Client: The target is an Immunity protein 63 domain-containing protein from Mycobacteriaceae.

Target sequence: MGPVLSQHGFAPDGATGDIEFGDLPAWSVFYRREDCKLQVCWSAREGGIDFLLASVDAPNEFGLLNKSKKWQFLLLLSDFDDGLSTPALDAAADVWWQWRRALFEAHFPAAHAALLAHE

Starting minibinder sequence: SEEFKKELKKLAKEFGLSFISEDGVAIFYDEKTGEYPLYIQIAENAAKPLSVEEIKGFLKAQKELKKQYPKEKRFFHTGIFRMYKRLKKQQ

Here is the predicted structure of the unmutated complex.
């Protein structure tokens, strides 16, 4: 994910760990560009990775709790069906990461535009 | 947000679920199974806050995923959102 995020102008902006979500462990990694923030978060409760966007004034906080209420799901800011095939459950980790990269690439332009249009 | 929470509580009842609100997180709990069909943050201060209609759509999407994959106990946000978009497209 790092190279894809760098291509879109994102630089590392910190991380959080030792978080509980639904009494299970979770973490976030934060990225920043001049006009928005991104977080890549994982939770054991959800069993997966979520991408969230926010304005640059949002605090770096675990997005699935979202105490500031400023973080939004990438897939909900983007208003279209991507048609991508979900990998098999037993697929190798790099196949899952390729799919996550494809999801980001497909949805980020529309999600970014939606975020900025509301600012 | 008091009216929004009241609407979500009514919505949960429609699906046979309990609604729990916890510091910006909407929790839909199934007392019969001990499962959490939808456990989602509310983005009230964001560019595109969730509506009651969208959350209803997420609950319908979760039911459809459980129908297609009855042995799965959890469907994470990506799966629910993608199914929601697919169901919305069919309308």
């Amino acid at each position: 994910m790092g190279p894809v995020l760098s291509q879109h102008g994102f630089a590392p902006d910190g991380a959080t760990g030792d978080i509980e979500f639904g009494d299970l462990p979770a973490w976030s990694v934060f990225y920043r560009r001049e006009d928005c923030k991104l977080q890549v978060c994982w939770s054991a409760r959800e069993g997966g990775i979520d991408f969230l966007l926010a304005s640059v004034d949002a605090p770096n906080e675990f997005g699935l709790l979202n105490k500031s209420k400023k973080w939004q799901f990438l897939l909900l800011l983007s208003d279209f069906d991507d048609g991508l095939s979900t990998p098999a459950l037993d697929a190798a980790a790099d196949v899952w990461w390729q799919w996550r990269r494809a999801l980001f690439e497909a949805h980020f332009p529309a999600a970014h535009a939606a975020l900025l249009a509301h600012e | 947000s008091e009216e929004f929470k009241k609407e979500l509580k009514k919505l949960a009842k429609e699906f046979g679920l309990s609604f729990i609100s916890e510091d910006g997180v909407a929790i839909f709990y199934d007392e019969k199974t001990g499962e959490y069909p939808l456990y989602i943050q509310i983005a009230e201060n964001a560019a595109k806050p969730l509506s009651v209609e969208e959350i209803k759509g997420f609950l319908k999407a979760q039911k459809e995923l459980k129908k297609q994959y009855p042995k799965e106990k959890r469907f994470f946000h990506t799966g629910i959102f993608r199914m929601y978009k697919r169901l919305k497209k069919q309308q």

Consultant: Every structure and effect I describe is a computed prediction, and none has been confirmed by experiment.

Client: What does I42K+E44I do to the binder?

Consultant: Both sit in a loop, where I42 grazes target N66 and K69, and E44 forms a salt bridge with target K69. The pair is computed to be unfavorable, with no reliable binding pose. Trading a negative charge for a positive one near that lysine may be the trouble. The starting sequence remains the working design.

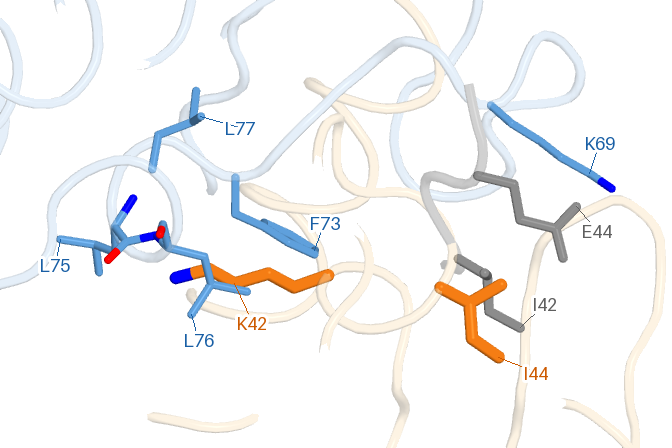
I42K+E44I is overlaid on the earlier pose near target K69 and F73, with old side chains gray, new ones orange and target residues blue. These views use one predicted model apiece and draw its polar contacts as dashes; the discussion ignores those that don't recur across predictions.

Client: And A46L, in the same loop?

Consultant: A46 rests against target K70 and Q72 and shares a backbone hydrogen bond with target K69. Affinity is expected to stay about level. Leucine keeps the packing and small contacts appear elsewhere, but the backbone bond and the binder's E44 salt bridge go, so gains and losses may cancel. It is not kept.

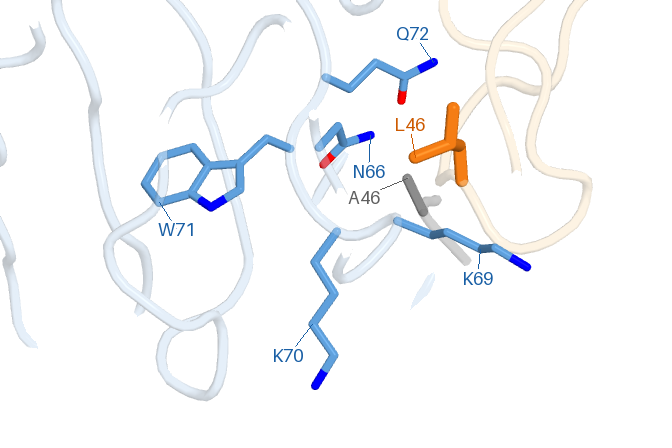
A46L is shown beside target K69, K70 and Q72.

Client: How about K48T+F81D?

Consultant: Loop residue K48 touches target L77 and bonds to target Q72 through its backbone. F81, in helix 3, lies on target F73, L75 and L76. This candidate is expected to reduce affinity sharply, and no dependable pose emerges. A charge on that hydrophobic patch is probably costly, though K48T may contribute.

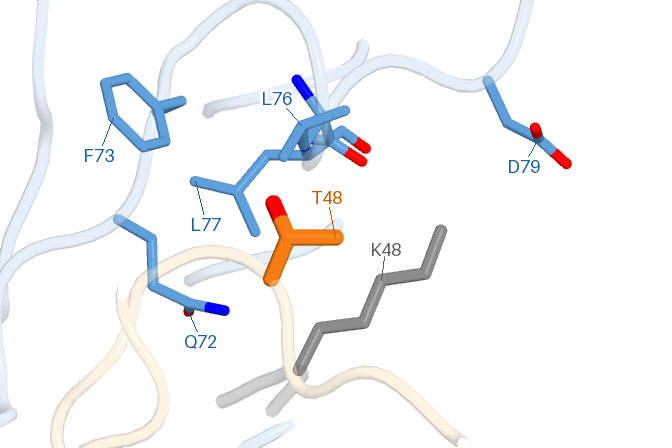
K48T is overlaid on the earlier pose near target Q72, L76 and L77.

Client: What happens with Y39M+E44R+K85R?

Consultant: Y39, on strand 3, contacts target F21 and R45, while E44 pairs with target K69. K85, in helix 3, hydrogen-bonds to the backbone of target L75, S78 and F80. The combination is computed to be strongly unfavorable, leaving the pose uncertain. Losing a ring, reversing a charge and enlarging a well-fitted lysine could each hurt.

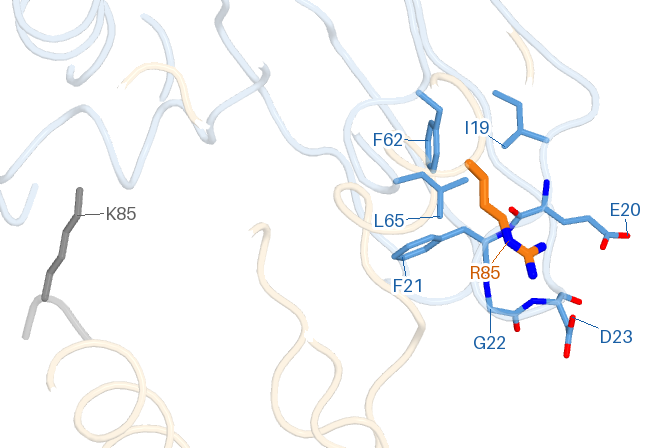
K85R is overlaid on the earlier pose, with target F21, F62 and L65 among the residues drawn.

Client: What about T78A?

Consultant: This helix 3 threonine leans on target L75. The replacement is computed to be roughly neutral and is not adopted. Alanine only brushes target D50, L75 and W99, which suggests the threonine's packing adds little in this design.

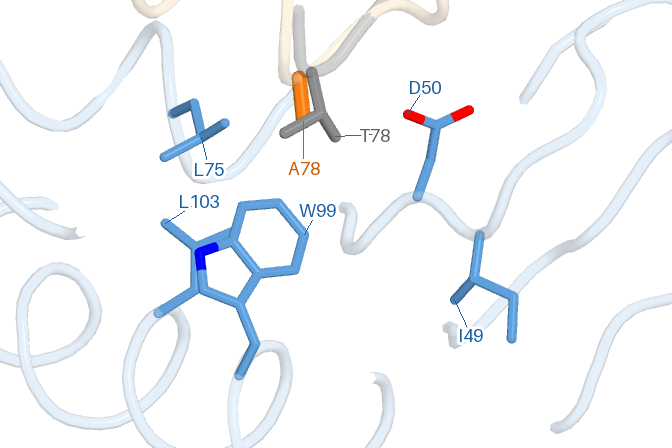
T78A is shown among target D50, L75 and W99.

Client: And N45Y?

Consultant: N45, in the loop, hydrogen-bonds to the backbone of target S68 and pairs backbone to backbone with target K69. Tyrosine is expected to reduce affinity, and the pose becomes unreliable. A bulky ring probably cannot reproduce the close polar fit of asparagine.

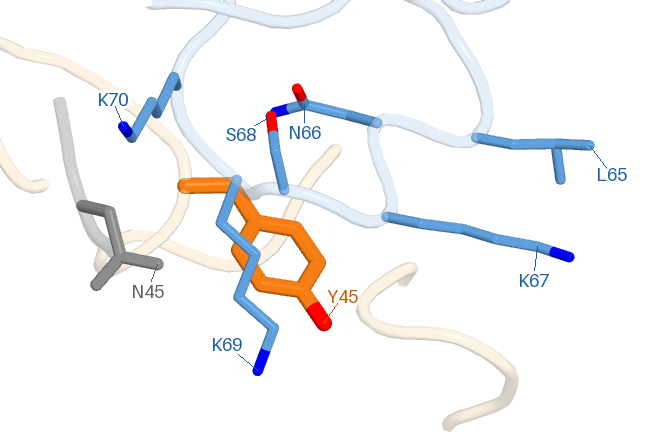
N45Y is overlaid on the earlier pose beside target S68 and K69.

Client: What does R74M do?

Consultant: R74, in the loop before helix 3, lies against target R45 and hydrogen-bonds to its backbone. No real change in affinity is expected, so the arginine stays. Methionine merely grazes target E46, but binder Y36 now reaches target R45, perhaps compensating.

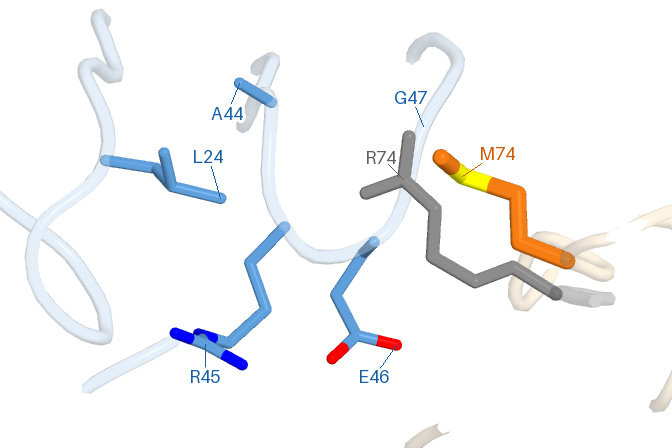
R74M is shown near target R45 and E46.

Client: How does N45Y+F76L+K89L fare?

Consultant: N45 holds target S68 and K69, loop residue F76 rests on target E46, and K89 in helix 3 skims target D81. A large drop in affinity is expected, with no trustworthy pose. N45Y is already unfavorable alone, and the other replacements seem to add to the damage.

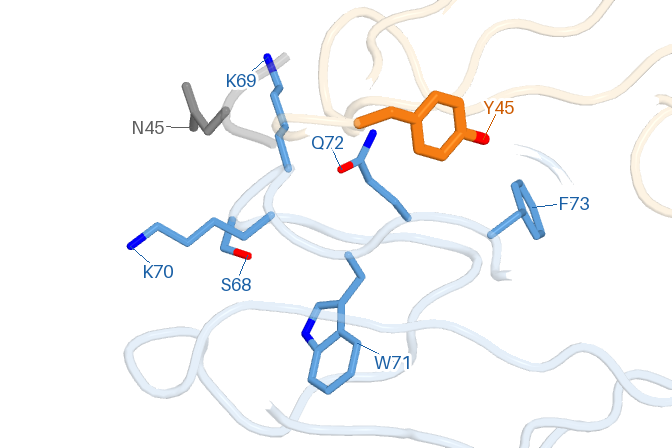
N45Y is overlaid on the earlier pose near target S68, K69 and K70.

Client: And V25T+A46L+A47P?

Consultant: V25, on strand 2, touches target L65, and A46 meets target K69, K70 and Q72. Its loop neighbor A47 contacts target L115 and H118 and bonds to target Q72 through its backbone. This candidate is computed to be favorable and becomes the working design.

P47 spreads across target K70, Q72, L115 and H118, L46 settles on target K69, and T25 just reaches that lysine. Binder D23 and Q41 gain hydrogen bonds to target K69 and L64, respectively, while the E44 salt bridge disappears. Proline may stiffen the loop in a useful shape. A46L alone is neutral, but the share of each replacement here is unresolved.

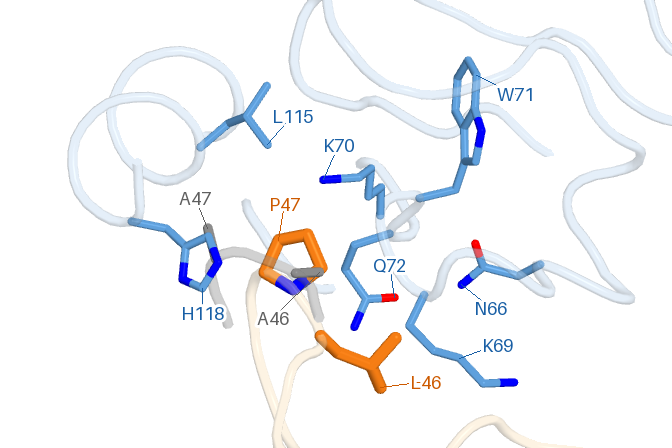
A47P and A46L are shown with target K69, K70, Q72, L115 and H118.

Client: What does F81I do on that background?

Consultant: F81 covers target F73, L75 and L76. Isoleucine is computed to make little difference and is not carried forward. It reaches the same residues, so the patch seems to need a hydrophobic partner, with or without a ring.

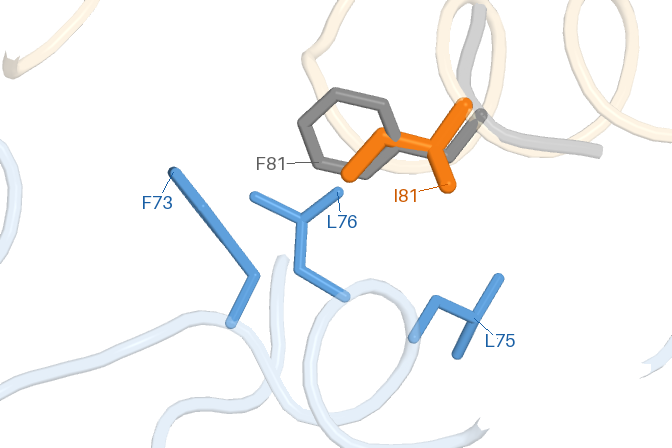
F81I is shown against target F73, L75 and L76.

Client: And Y39F?

Consultant: Y39 lies against target F21 and R45. Expected affinity is essentially unchanged, and tyrosine stays. Phenylalanine keeps the contact with target F21 but loses R45, suggesting the hydroxyl is dispensable here.

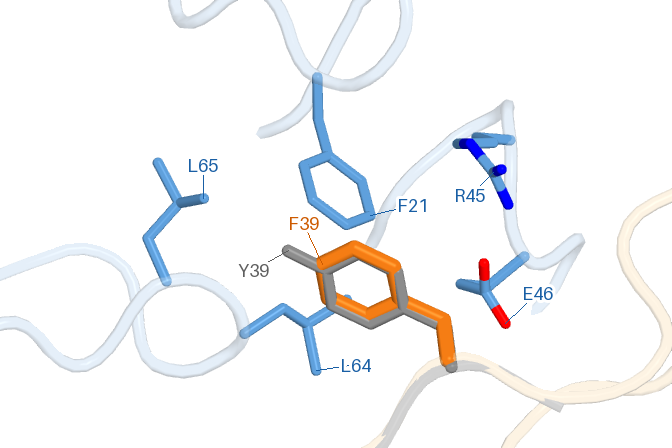
Y39F is shown beside target F21 and R45.

Client: What about Y39M+E72Y+H77K?

Consultant: Besides Y39 on target F21 and R45, this changes loop residue E72, which grazes target L89, and H77 in helix 3, which nestles against target E46, L64 and F73. The result is computed to be very unfavorable, without a credible pose. Flexible chains may substitute poorly for the rings at 39 and 77, though no replacement is isolated.

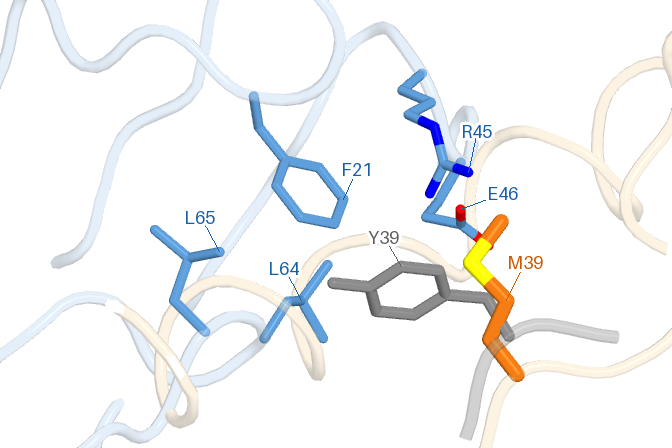
Y39M is overlaid on the earlier pose near target F21, R45 and L64.

Client: How about L11K+F76S+H77P?

Consultant: L11, in helix 1, has no lasting target contact. F76 now lies on target G48 and I49, and H77 on target E46, L64 and F73. These are expected to reduce affinity greatly. K11 stays clear of the target, S76 skims target E46 and G48, and P77 touches target E46, D50 and F73 but not L64. Binder Q41 also loses its bond to target L64. Proline may disturb the local backbone, or K11 the binder's fold.

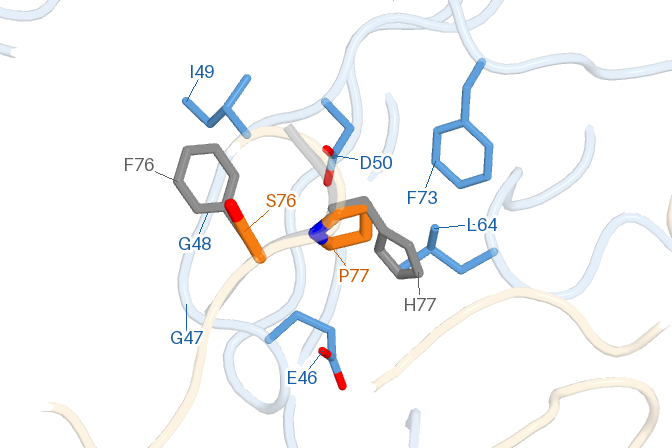
H77P and F76S are shown near target E46, G48, D50 and F73.

Client: And Q41D+L46W+P47Q?

Consultant: Q41, on strand 3, hydrogen-bonds to target K69 and the backbone of target L64. L46 rests on target K69, and P47 on target K70, Q72, L115 and H118. The candidate is computed to be markedly unfavorable.

D41 gains a salt bridge to target K69 and a hydrogen bond to target N66, but W46 makes only glancing contacts and Q47 holds just target H118. Binder K48 and L50 lose their holds on target Q72 and L76. The new polar bonds apparently cannot repay a looser loop.

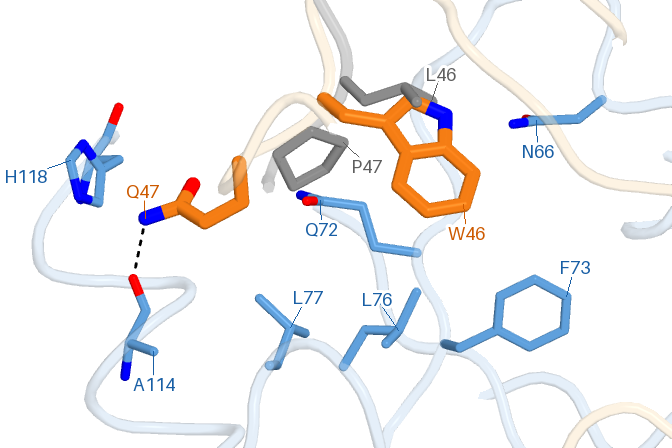
P47Q and L46W are shown near target N66, Q72 and H118.

Client: What does Y36L+Y39Q+R82I do?

Consultant: Y36, in a loop, touches target R45, and Y39 touches target F21 and R45. R82, in helix 3, forms a salt bridge with target D82, hydrogen-bonds to target L84 and T86, and lies on target L75 and W99. Affinity is expected to fall steeply, and the pose is unresolved. Isoleucine cannot supply those polar bonds, although the lost tyrosines may matter too.

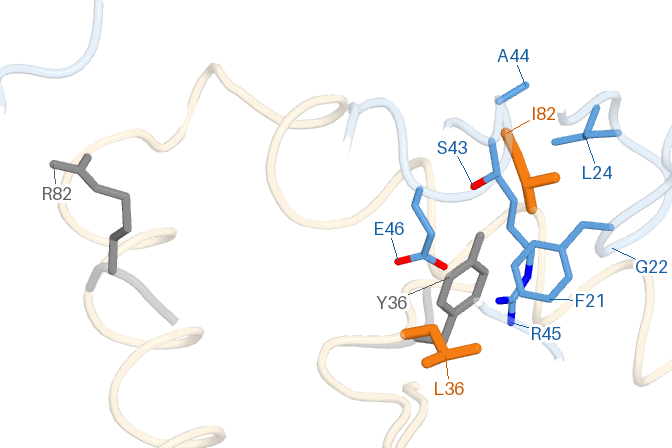
R82I and Y36L are overlaid on the earlier pose, with target F21, R45 and E46 drawn.

Client: And A43D+F76S?

Consultant: Both are loop residues, with A43 against target K69 and F76 against target G48 and I49. The pair is expected to enhance affinity and joins the working design. D43 stays against target K69, where opposite charges may help, though no salt bridge is predicted. S76 only skims the target, while binder Y39 gains a bond to the backbone of target L64 and binder T78 meets target L75. The smaller serine may let its neighbors settle closer, but either replacement could be responsible.

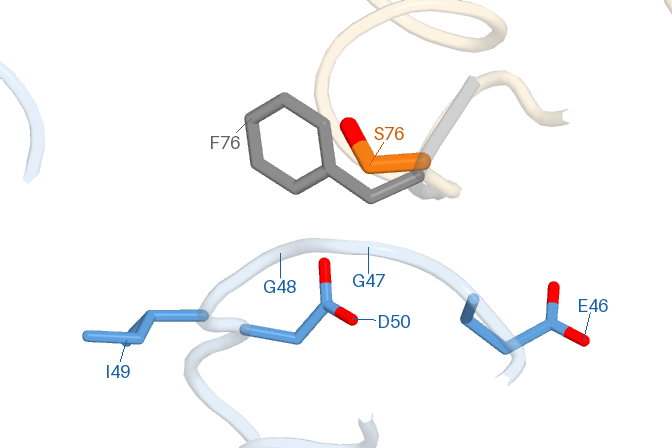
F76S is shown near target E46, G48 and I49.

Client: What about F4L?

Consultant: F4 sits in helix 1 and has no sustained contact with the target. Leucine is computed to be favorable and is carried forward. It does not engage the target either, though binder K88 gains a salt bridge with target D79. Any effect is presumably indirect, and the contacts do not explain how it arises.

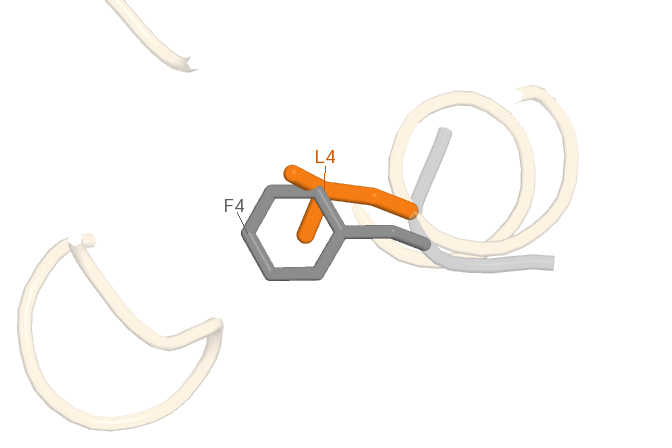
F4L is shown with no target residue close enough to draw.

Client: And F58M?

Consultant: F58, in helix 2, rests on target L76. The replacement is computed to be about neutral, so phenylalanine remains. Methionine makes only light contact there and hydrogen bonds shift elsewhere, suggesting this ring is not essential.

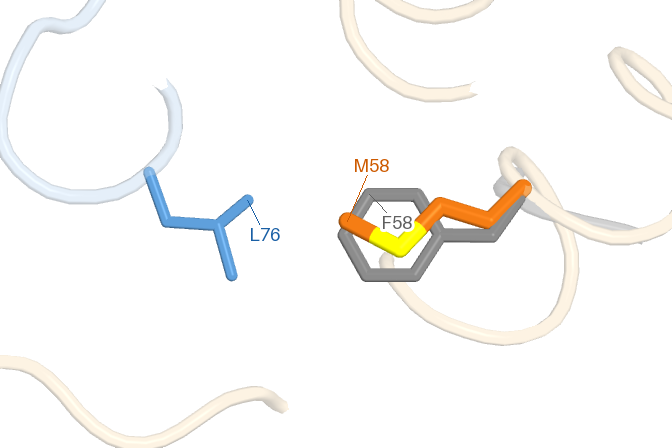
F58M is shown beside target L76.

Client: How does L50P+Q62E fare?

Consultant: Loop residue L50 touches target L76, while Q62 in helix 2 has no persistent target contact. Affinity is expected to hold steady, and neither is kept. P50 grazes target Q72, E62 stays clear, and binder K48 moves its hydrogen bond from the backbone of target L76 to L77. This edge seems adaptable.

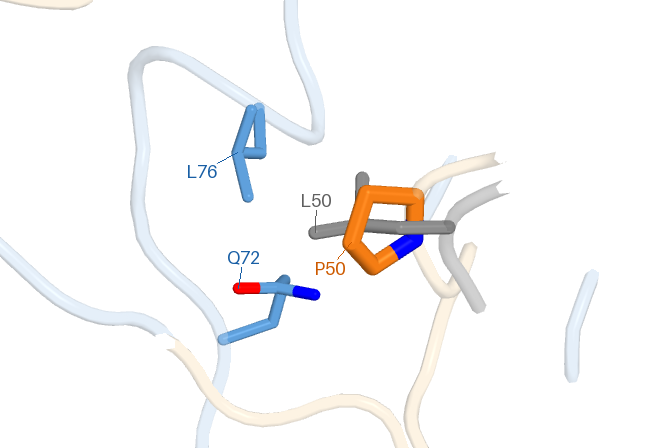
L50P is shown near target Q72 and L76.

Client: Which design comes out best overall?

Consultant: The working design with F4L+V25T+A43D+A46L+A47P+F76S. It is expected to enhance affinity greatly over the start, and its interface is predicted with confidence.

Final sequence: SEELKKELKKLAKEFGLSFISEDGTAIFYDEKTGEYPLYIQIDENLPKPLSVEEIKGFLKAQKELKKQYPKEKRFSHTGIFRMYKRLKKQQ

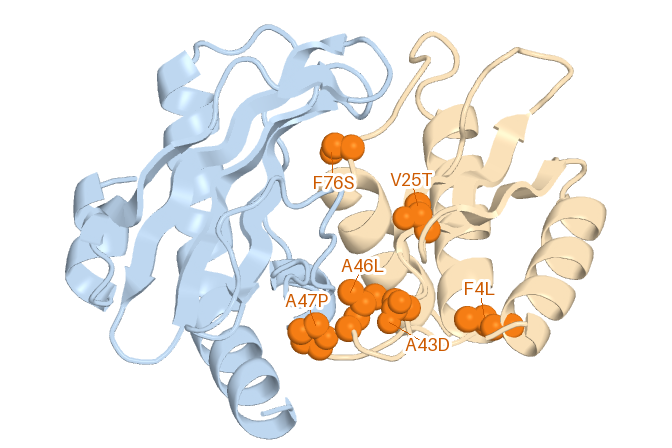
The final complex shows the target in pale blue, the binder in pale orange and the changed side chains as orange spheres.

Client: So what does this target want from a binder?

Consultant: The predictions favor a hydrophobic residue at binder position 81, phenylalanine or isoleucine, over target F73, L75 and L76. Around it, binder H77 fits against target E46, L64 and F73, R82 pairs with target D82, and K85 bonds to the backbone of target L75, S78 and F80. Candidates replacing those three fare poorly, though always alongside other changes.

On the binder's strand and following loop, they favor an aromatic ring at 39 against target F21, glutamine at 41, asparagine at 45, and leucine and proline at 46 and 47, packed between target K69 and H118. Aspartate at 43 and serine at 76 are favored as a pair, as is leucine at 4 on its own, away from the interface. Binder positions 50, 58, 74 and 78 tolerate the replacements tried.

The predictions argue against tyrosine at binder position 45 and, less directly, against charge at 81, added positive charge near target K69, and giving up the loop's close packing for new polar bonds.